# Editing a minibinder against a putative restriction endonuclease domain

The target was a putative restriction endonuclease domain-containing protein from Rhodospirillales.

Target sequence: MRTARRRHLLDIDTFIAWEDQQPEKHQLVGGEVYAMVGGALAHAAIALNMAVALRNRLRRPCQVFVSDVKVRVDAASSVYYPDVVVSCAGQDMRGTVLRDPVLVVEVLSPGTAAFDRMKKRADYATLPSVRYVLLVETEERLVELDRREGGDWLRETVTGEGRLDFPELGVSLDLDEIYGG

Starting binder sequence: GDDDDEDIEEFKEIMKEILEEMEKLIKLFKESGNYNSAVALKLFKIDVKLYKDELVKEDDPDDEEKKEFIEFVRDYVEEFKEAYKKFEEKKKQ

Predicted complex (target, then binder):
Amino acid sequence: MRTARRRHLLDIDTFIAWEDQQPEKHQLVGGEVYAMVGGALAHAAIALNMAVALRNRLRRPCQVFVSDVKVRVDAASSVYYPDVVVSCAGQDMRGTVLRDPVLVVEVLSPGTAAFDRMKKRADYATLPSVRYVLLVETEERLVELDRREGGDWLRETVTGEGRLDFPELGVSLDLDEIYGG
Amino acid sequence: GDDDDEDIEEFKEIMKEILEEMEKLIKLFKESGNYNSAVALKLFKIDVKLYKDELVKEDDPDDEEKKEFIEFVRDYVEEFKEAYKKFEEKKKQ
């Protein structure tokens, strides 16, 4: 049983120091280290479309970052690399960890386990700066946007054709822009 | 058949108990001042309810998938319990 057996869990600071020196990318999930693998062309294209659309519309001080920037989640002993992430805070541009993400986007590969996305979504939601968590499907035109409203989260599912609004960022995106159609 | 119906009812009862446990934990986080964890667990609970409902609706539900889901949810609830313990320990410091 998991709780009766203490796993050797790695703290976030030790993980980051170690990972920054590795030739391959790793993430930390619940204190456990996982090597990461590359994705399909569709995944990369959707992430790029998102990033370009956001880059063209965001106003200072908000910036968009793509893959390879770390987001630490202290409450969950996790470190992730969101496919696209927006922050409006000052950053140490020589560092590898993004401060105060506002919008976190995960582009889902085919076969991504539902449990993995449920965990990531909840983990990101523990961060006080996060206002939006967006999950983008690759095999159909389907996105799920969770937005923070007061003391709760609201979910909007947009399919086919439709529009996403990010009022705290002053940005709106059409699904056509995300999927390249 | 009848075995499938009993398995689904057992699954529903287990999930009901887990959801009630999550409610209690949300309250604990709020009382301790850890509002971000409380709200995050609320979001997770939304996902758990939705996925449970999908598993219940399936015409030929996979018993292994239900077992894996129960284990996953229990494991994640334990992560929140650990987070609660750590938060309470820091308040003592």
């Amino acid at each position: 049983m998991r709780t009766a057996r203490r796993r050797h869990l790695l703290d976030i600071d030790t993980f980051i120091a170690w990972e920054d020196q590795q030739p391959e990318k790793h993430q930390l999930v619940g204190g456990e280290v996982y090597a990461m693998v590359g994705g399909a062309l569709a995944h990369a294209a959707i992430a790029l479309n998102m990033a370009v659309a956001l880059r063209n519309r965001l106003r200072r001080p908000c910036q968009v970052f793509v893959s390879d920037v770390k987001v630490r989640v202290d409450a969950a002993s996790s470190v992730y690399y969101p496919d696209v992430v927006v922050s409006c805070a000052g950053q140490d541009m020589r560092g590898t960890v993004l401060r105060d993400p506002v919008l976190v986007v995960e582009v889902l590969s085919p076969g991504t386990a539902a449990f993995d996305r449920m965990k990531k979504r909840a983990d990101y939601a523990t961060l006080p700066s996060v206002r939006y968590v967006l999950l983008v499907e690759t095999e159909e035109r389907l996105v799920e946007l969770d937005r923070r409203e007061g003391g709760d989260w609201l979910r909007e599912t947009v399919t086919g054709e439709g529009r996403l609004d990010f009022p705290e960022l002053g940005v709106s995106l059409d699904l056509d822009e995300i999927y390249g159609g | 058949g009848d075995d499938d119906d009993e398995d689904i009812e057992e699954f529903k009862e287990i999930m009901k108990e887990i959801l009630e446990e999550m409610e209690k934990l949300i309250k604990l986080f709020k009382e301790s001042g850890n509002y971000n964890s409380a709200v995050a667990l609320k979001l997770f609970k939304i996902d758990v309810k939705l996925y449970k409902d999908e598993l219940v609706k399936e015409d030929d539900p996979d018993d292994e998938e239900k077992k894996e889901f129960i284990e996953f949810v229990r494991d994640y609830v334990e992560e929140f319990k650990e987070a609660y313990k750590k938060f309470e320990e820091k308040k003592k410091q």

All structures and outcomes described here are computed predictions, and none was checked by experiment.

1. E68D left predicted binding essentially unchanged. In helix 3 of the binder, E68 had rested against target F115, which the shorter aspartate only grazed. That contact appeared to contribute little, and the starting design remained the parent.

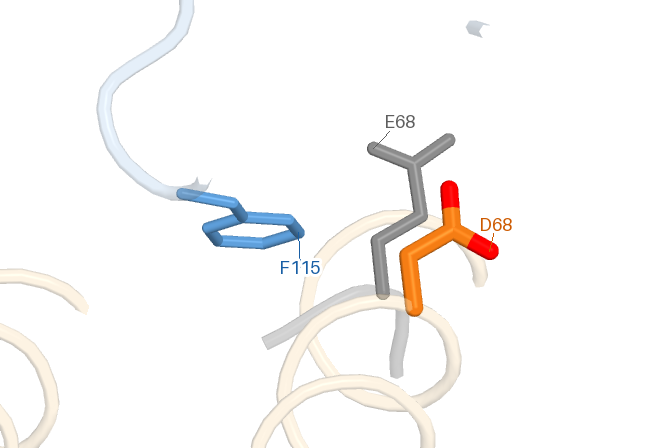
E68D beside target F115, with the old side chain in gray, the new one in orange and target residues in blue. The close-ups each come from a single predicted structure, whose polar contacts are dashed; a bond that most other predictions lack is treated as absent in the text.

2. S37L improved predicted binding. The serine in helix 2 had brushed target A75, while leucine lightly touched both A75 and T126. Elsewhere, binder A83 and F87 settled against target A75, and binder Y76 gained a hydrogen bond to the backbone of target K119. The benefit may have come from closer seating of helix 3 more than from the leucine's own contacts. This candidate became the parent.

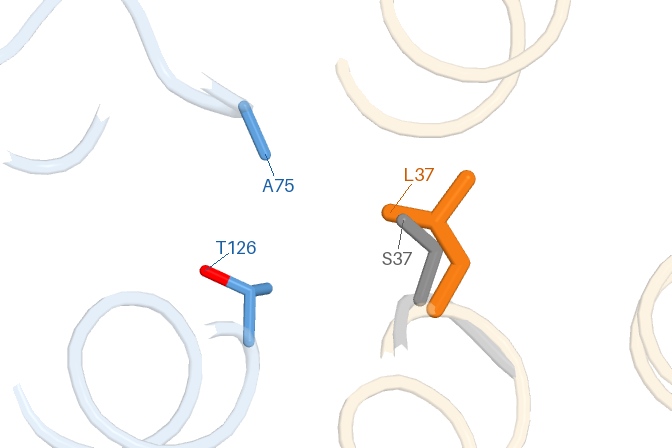
S37L with target A75 and T126.

3. D47H+Y51L+F69L+A83S was predicted to be strongly deleterious. In helix 2, histidine lay against target R121, A122 and A125 but lacked the salt bridges that D47 had made with R121 and R155. The leucines gave up the aromatic packing on target F115 and M118, and serine scarcely reached target A75. The binder also shifted, losing contacts at its positions 36, 39 and 40. Lost charge pairing and lost packing were both plausible causes, and the parent was kept.

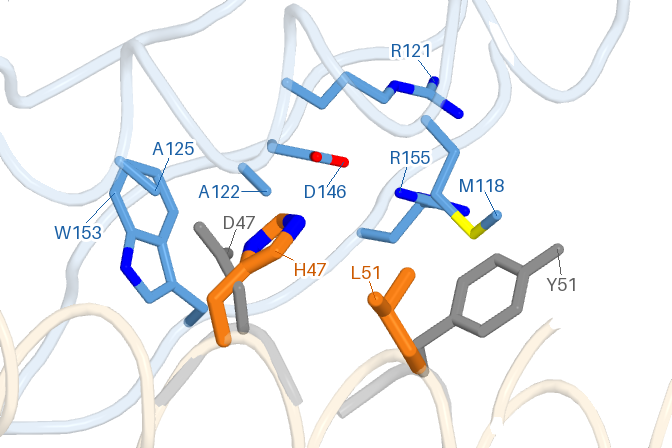
D47H and Y51L, with the old binder laid onto the new pose, near target M118, R121, A122, A125 and R155.

4. E82K was predicted to be neutral. Neither side chain at this helix 3 position made a lasting contact with the target, which probably explained why reversing the charge mattered so little. The edit was not retained.

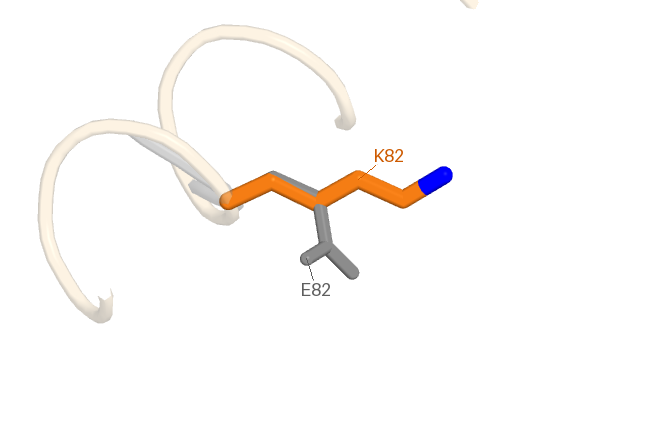
E82K, with no target residue close enough to be drawn.

5. With V39I+A40S+I46K+E79F, computed binding went down. Isoleucine kept the valine's contacts with target R148 and W153 but not G151. Serine and lysine added hydrogen bonds to the backbones of target A122 and W153, respectively, while binder K42 lost its bond to the backbone of target G151. Phenylalanine traded the salt bridge between binder E79 and target K119 for packing on target G30. The new bonds apparently did not offset the other changes, so the parent stayed.

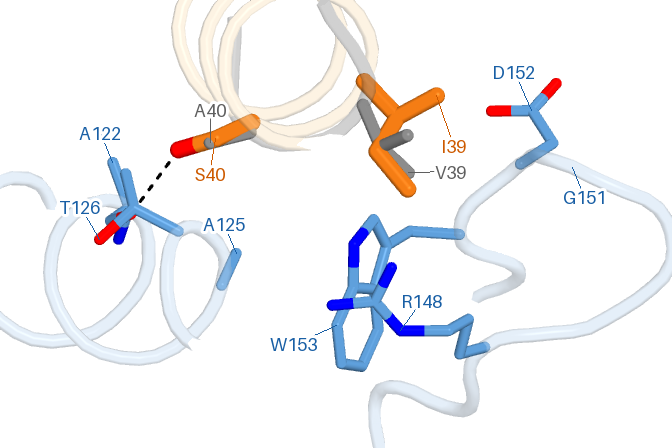
V39I and A40S among target A122, A125, T126, R148, G151 and W153.

6. E68L+F69E+F72L+Y76F sharply reduced predicted binding. L68 made no steady contact. E69 and L72 still met target F115, but both lost M118, and L72 also lost K119. F76, lacking the tyrosine hydroxyl, made no hydrogen bonds to target K119 or D123 and retained only its packing on K119. Thinning the aromatic face of helix 3 and placing a charge beside a hydrophobic patch were likely costs, though no edit was isolated. The candidate was discarded.

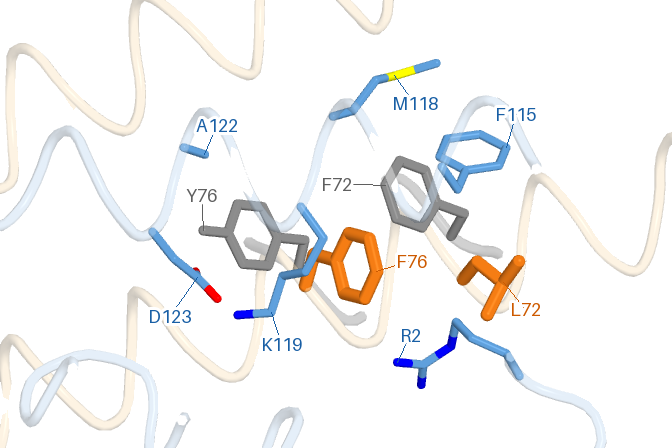
Y76F and F72L facing target F115, M118, K119, A122 and D123.

7. V39G was predicted to be beneficial. The valine in helix 2 had lain against target R148, G151 and W153, whereas glycine only brushed W153. Binder K42 lost its hydrogen bond to the backbone of target G151, and binder F87 left target A75. These losses did not explain the gain, although removing the side chain may have relieved crowding. This candidate became the parent.

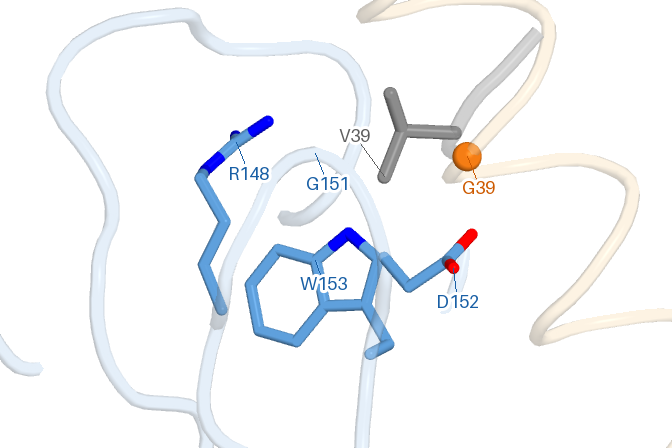
V39G near target R148, G151, D152 and W153.

8. Predicted binding was about the same with E58K. This binder loop position had no persistent target contact with either charge, and the parent was kept.

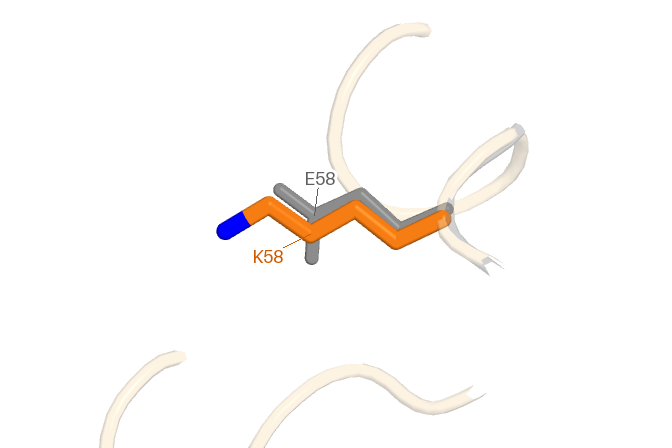
E58K, with no target residue within drawing range.

9. N36I was predicted to be tolerated, with no clear gain. The asparagine in helix 2 had packed on target P128 and hydrogen-bonded to R148. Isoleucine gave up that bond and covered both T126 and P128, and binder L37 also closed onto target T126. Meanwhile, binder Y76 lost its bond to the backbone of target K119, and binder A83 lost its packing on target A75. Gains and losses seemed to cancel, and the parent did not change.

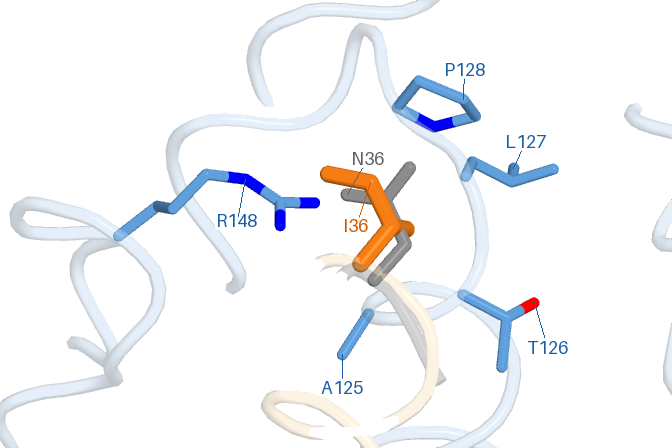
N36I with target A125, T126, L127, P128 and R148.

10. Computed binding went down steeply with D47Q+V48Y+D75E+E79D. Glutamine hydrogen-bonded to target R121 and the backbone of M118, but a neutral amide could not reproduce the aspartate's salt bridges with R121 and R155. The shorter D79 likewise lost the salt bridge with target K119. Y48 only skimmed target M118, as the valine had, and E75 brushed target R5 and R7. Binder L43 and Y51 also lost some packing. As in candidate 3, suspicion fell on removing D47, without proof, and the edits were dropped.

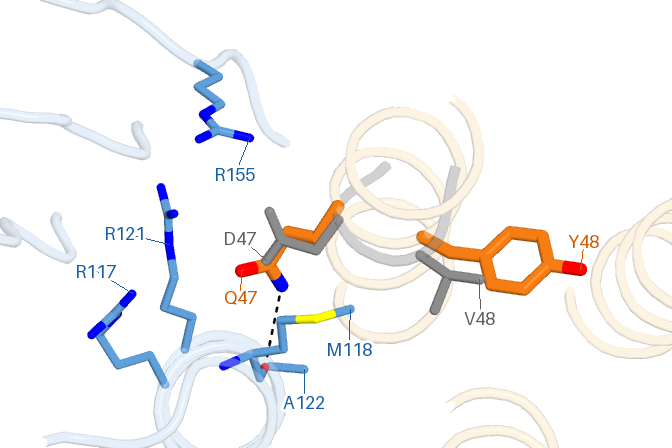
D47Q and V48Y near target R117, M118, R121, A122 and R155.

11. G39D+F44M+Y51F+R74K was predicted to be severely damaging. The contacts offered little explanation. Aspartate gained a salt bridge with target R148, and methionine met target M118 and A122 as F44 had. F51 kept target A114 and F115 and added M118, while position 74 stayed free of steady contacts. Refilling the space at binder position 39, or replacing the rigid ring at 44 with a flexible chain, might have been costly. The parent was retained.

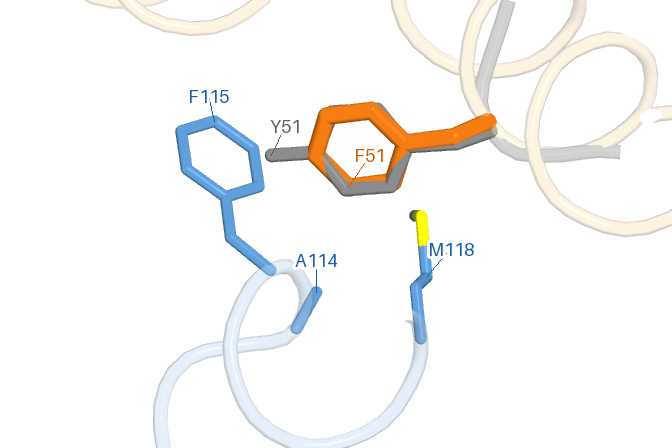
Y51F against target A114, F115 and M118.

12. E82W made no appreciable difference to predicted binding. Unlike the glutamate, tryptophan reached target H8, and binder D75 and E79 picked up contacts with target R7. These additions near the target's N-terminus seemed to be worth little, and the edit was not kept.

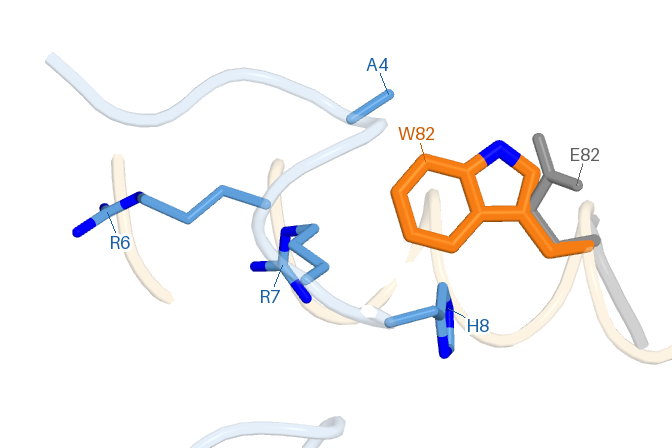
E82W beside target A4, R6, R7 and H8.

13. E88L was predicted to be neutral. Neither glutamate nor leucine at this site late in helix 3 engaged the target steadily, so the added hydrophobic surface had no evident partner. The parent stayed.

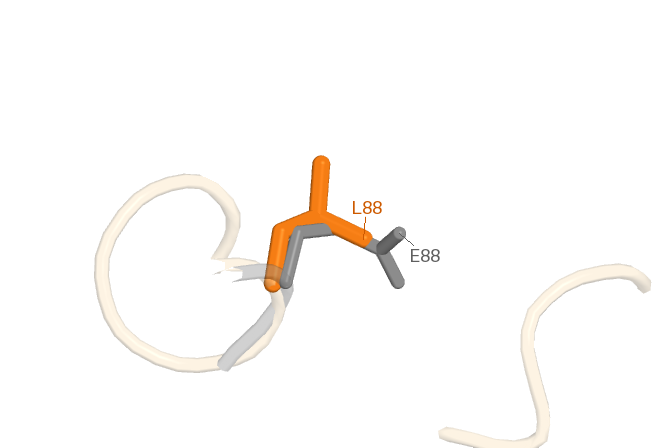
E88L, with no target residue near enough to appear.

14. With N36I+D62T+Y76M+E79Q, computed binding went up. Isoleucine again covered target T126 and P128, and loop position 62 made no steady contact before or after. Methionine kept only the tyrosine's packing on target K119, giving up its hydrogen bonds. E79 had paired with target K119 but sat close to the like-charged D123, whereas glutamine hydrogen-bonded to both and packed on target A76. Relief of that repulsion was a plausible source of the gain, especially as N36I alone had been neutral, but E79Q was never tried alone. All four edits passed into the new parent.

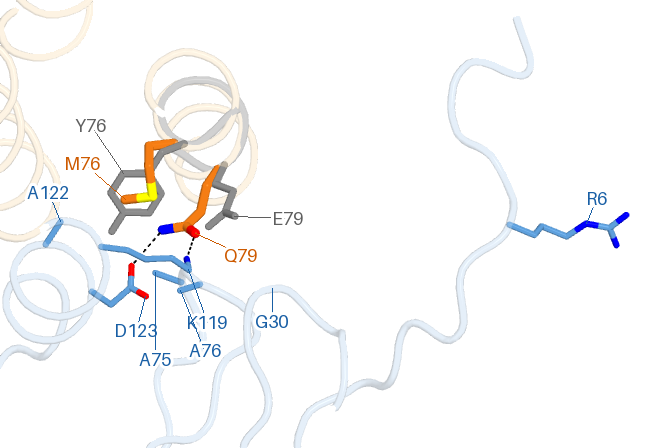
E79Q and Y76M with target A75, A76, K119, A122 and D123.

15. Predicted binding was greatly reduced by F44A+D47M+F69V+Q79M. Alanine lost target M118 and scarcely reached A122. M47 packed on target M118 and R121 but formed no salt bridges, while V69 still met target F115. M79 rested on target A75 and A76 without the glutamine's hydrogen bonds to K119 and D123. Despite some new packing elsewhere, the loss of polar pairing and aromatic bulk probably dominated. The parent was kept.

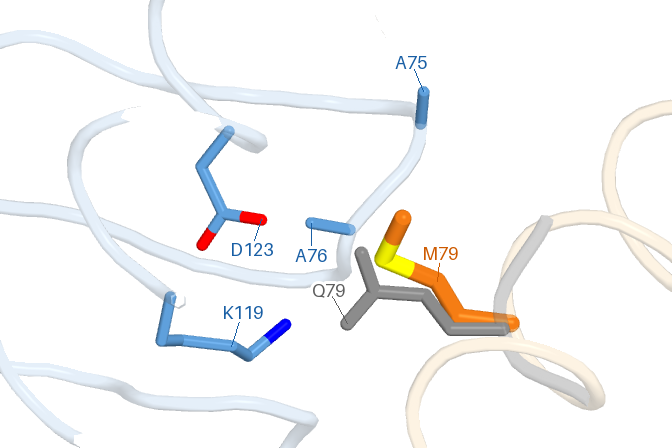
Q79M near target A75, A76, K119 and D123.

The best design overall was candidate 14, carrying N36I+S37L+V39G+D62T+Y76M+E79Q. Its predicted binding was much improved over the start, and its interface was modelled with confidence.

Final binder sequence: GDDDDEDIEEFKEIMKEILEEMEKLIKLFKESGNYILAGALKLFKIDVKLYKDELVKEDDPTDEEKKEFIEFVRDMVEQFKEAYKKFEEKKKQ

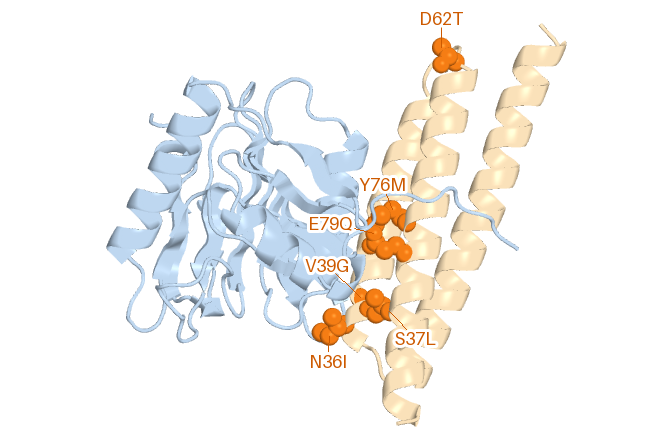
The whole final complex, with the target in pale blue, the binder in pale orange and side chains that differ from the start as orange spheres.

Against this target, the predictions favored an acidic residue at binder position 47, paired with target R121 and R155 and surrounded by hydrophobic packing. Aromatic binder residues F44, Y51, F69 and F72 covered the target patch of A114, F115, M118 and A122. Every candidate that replaced D47 or one of these rings fared much worse, though always with other edits present. Binder L43 lay against target R121, D146 and W153, and binder K42 paired with target D152.

Around that core, the predictions favored leucine at binder position 37 and glycine at 39, each supported by a single edit. Small alanines at 40 and 83 fitted against target A125 and T126 and against target A75, respectively. The best design also placed a neutral amide at 79, bridging target K119 and D123, with methionine accepted at 76 and isoleucine at 36. The predictions argued against removing the charge at 47, thinning the aromatic face or restoring bulk at 39, and showed no benefit from the edits at peripheral positions 58, 82 and 88.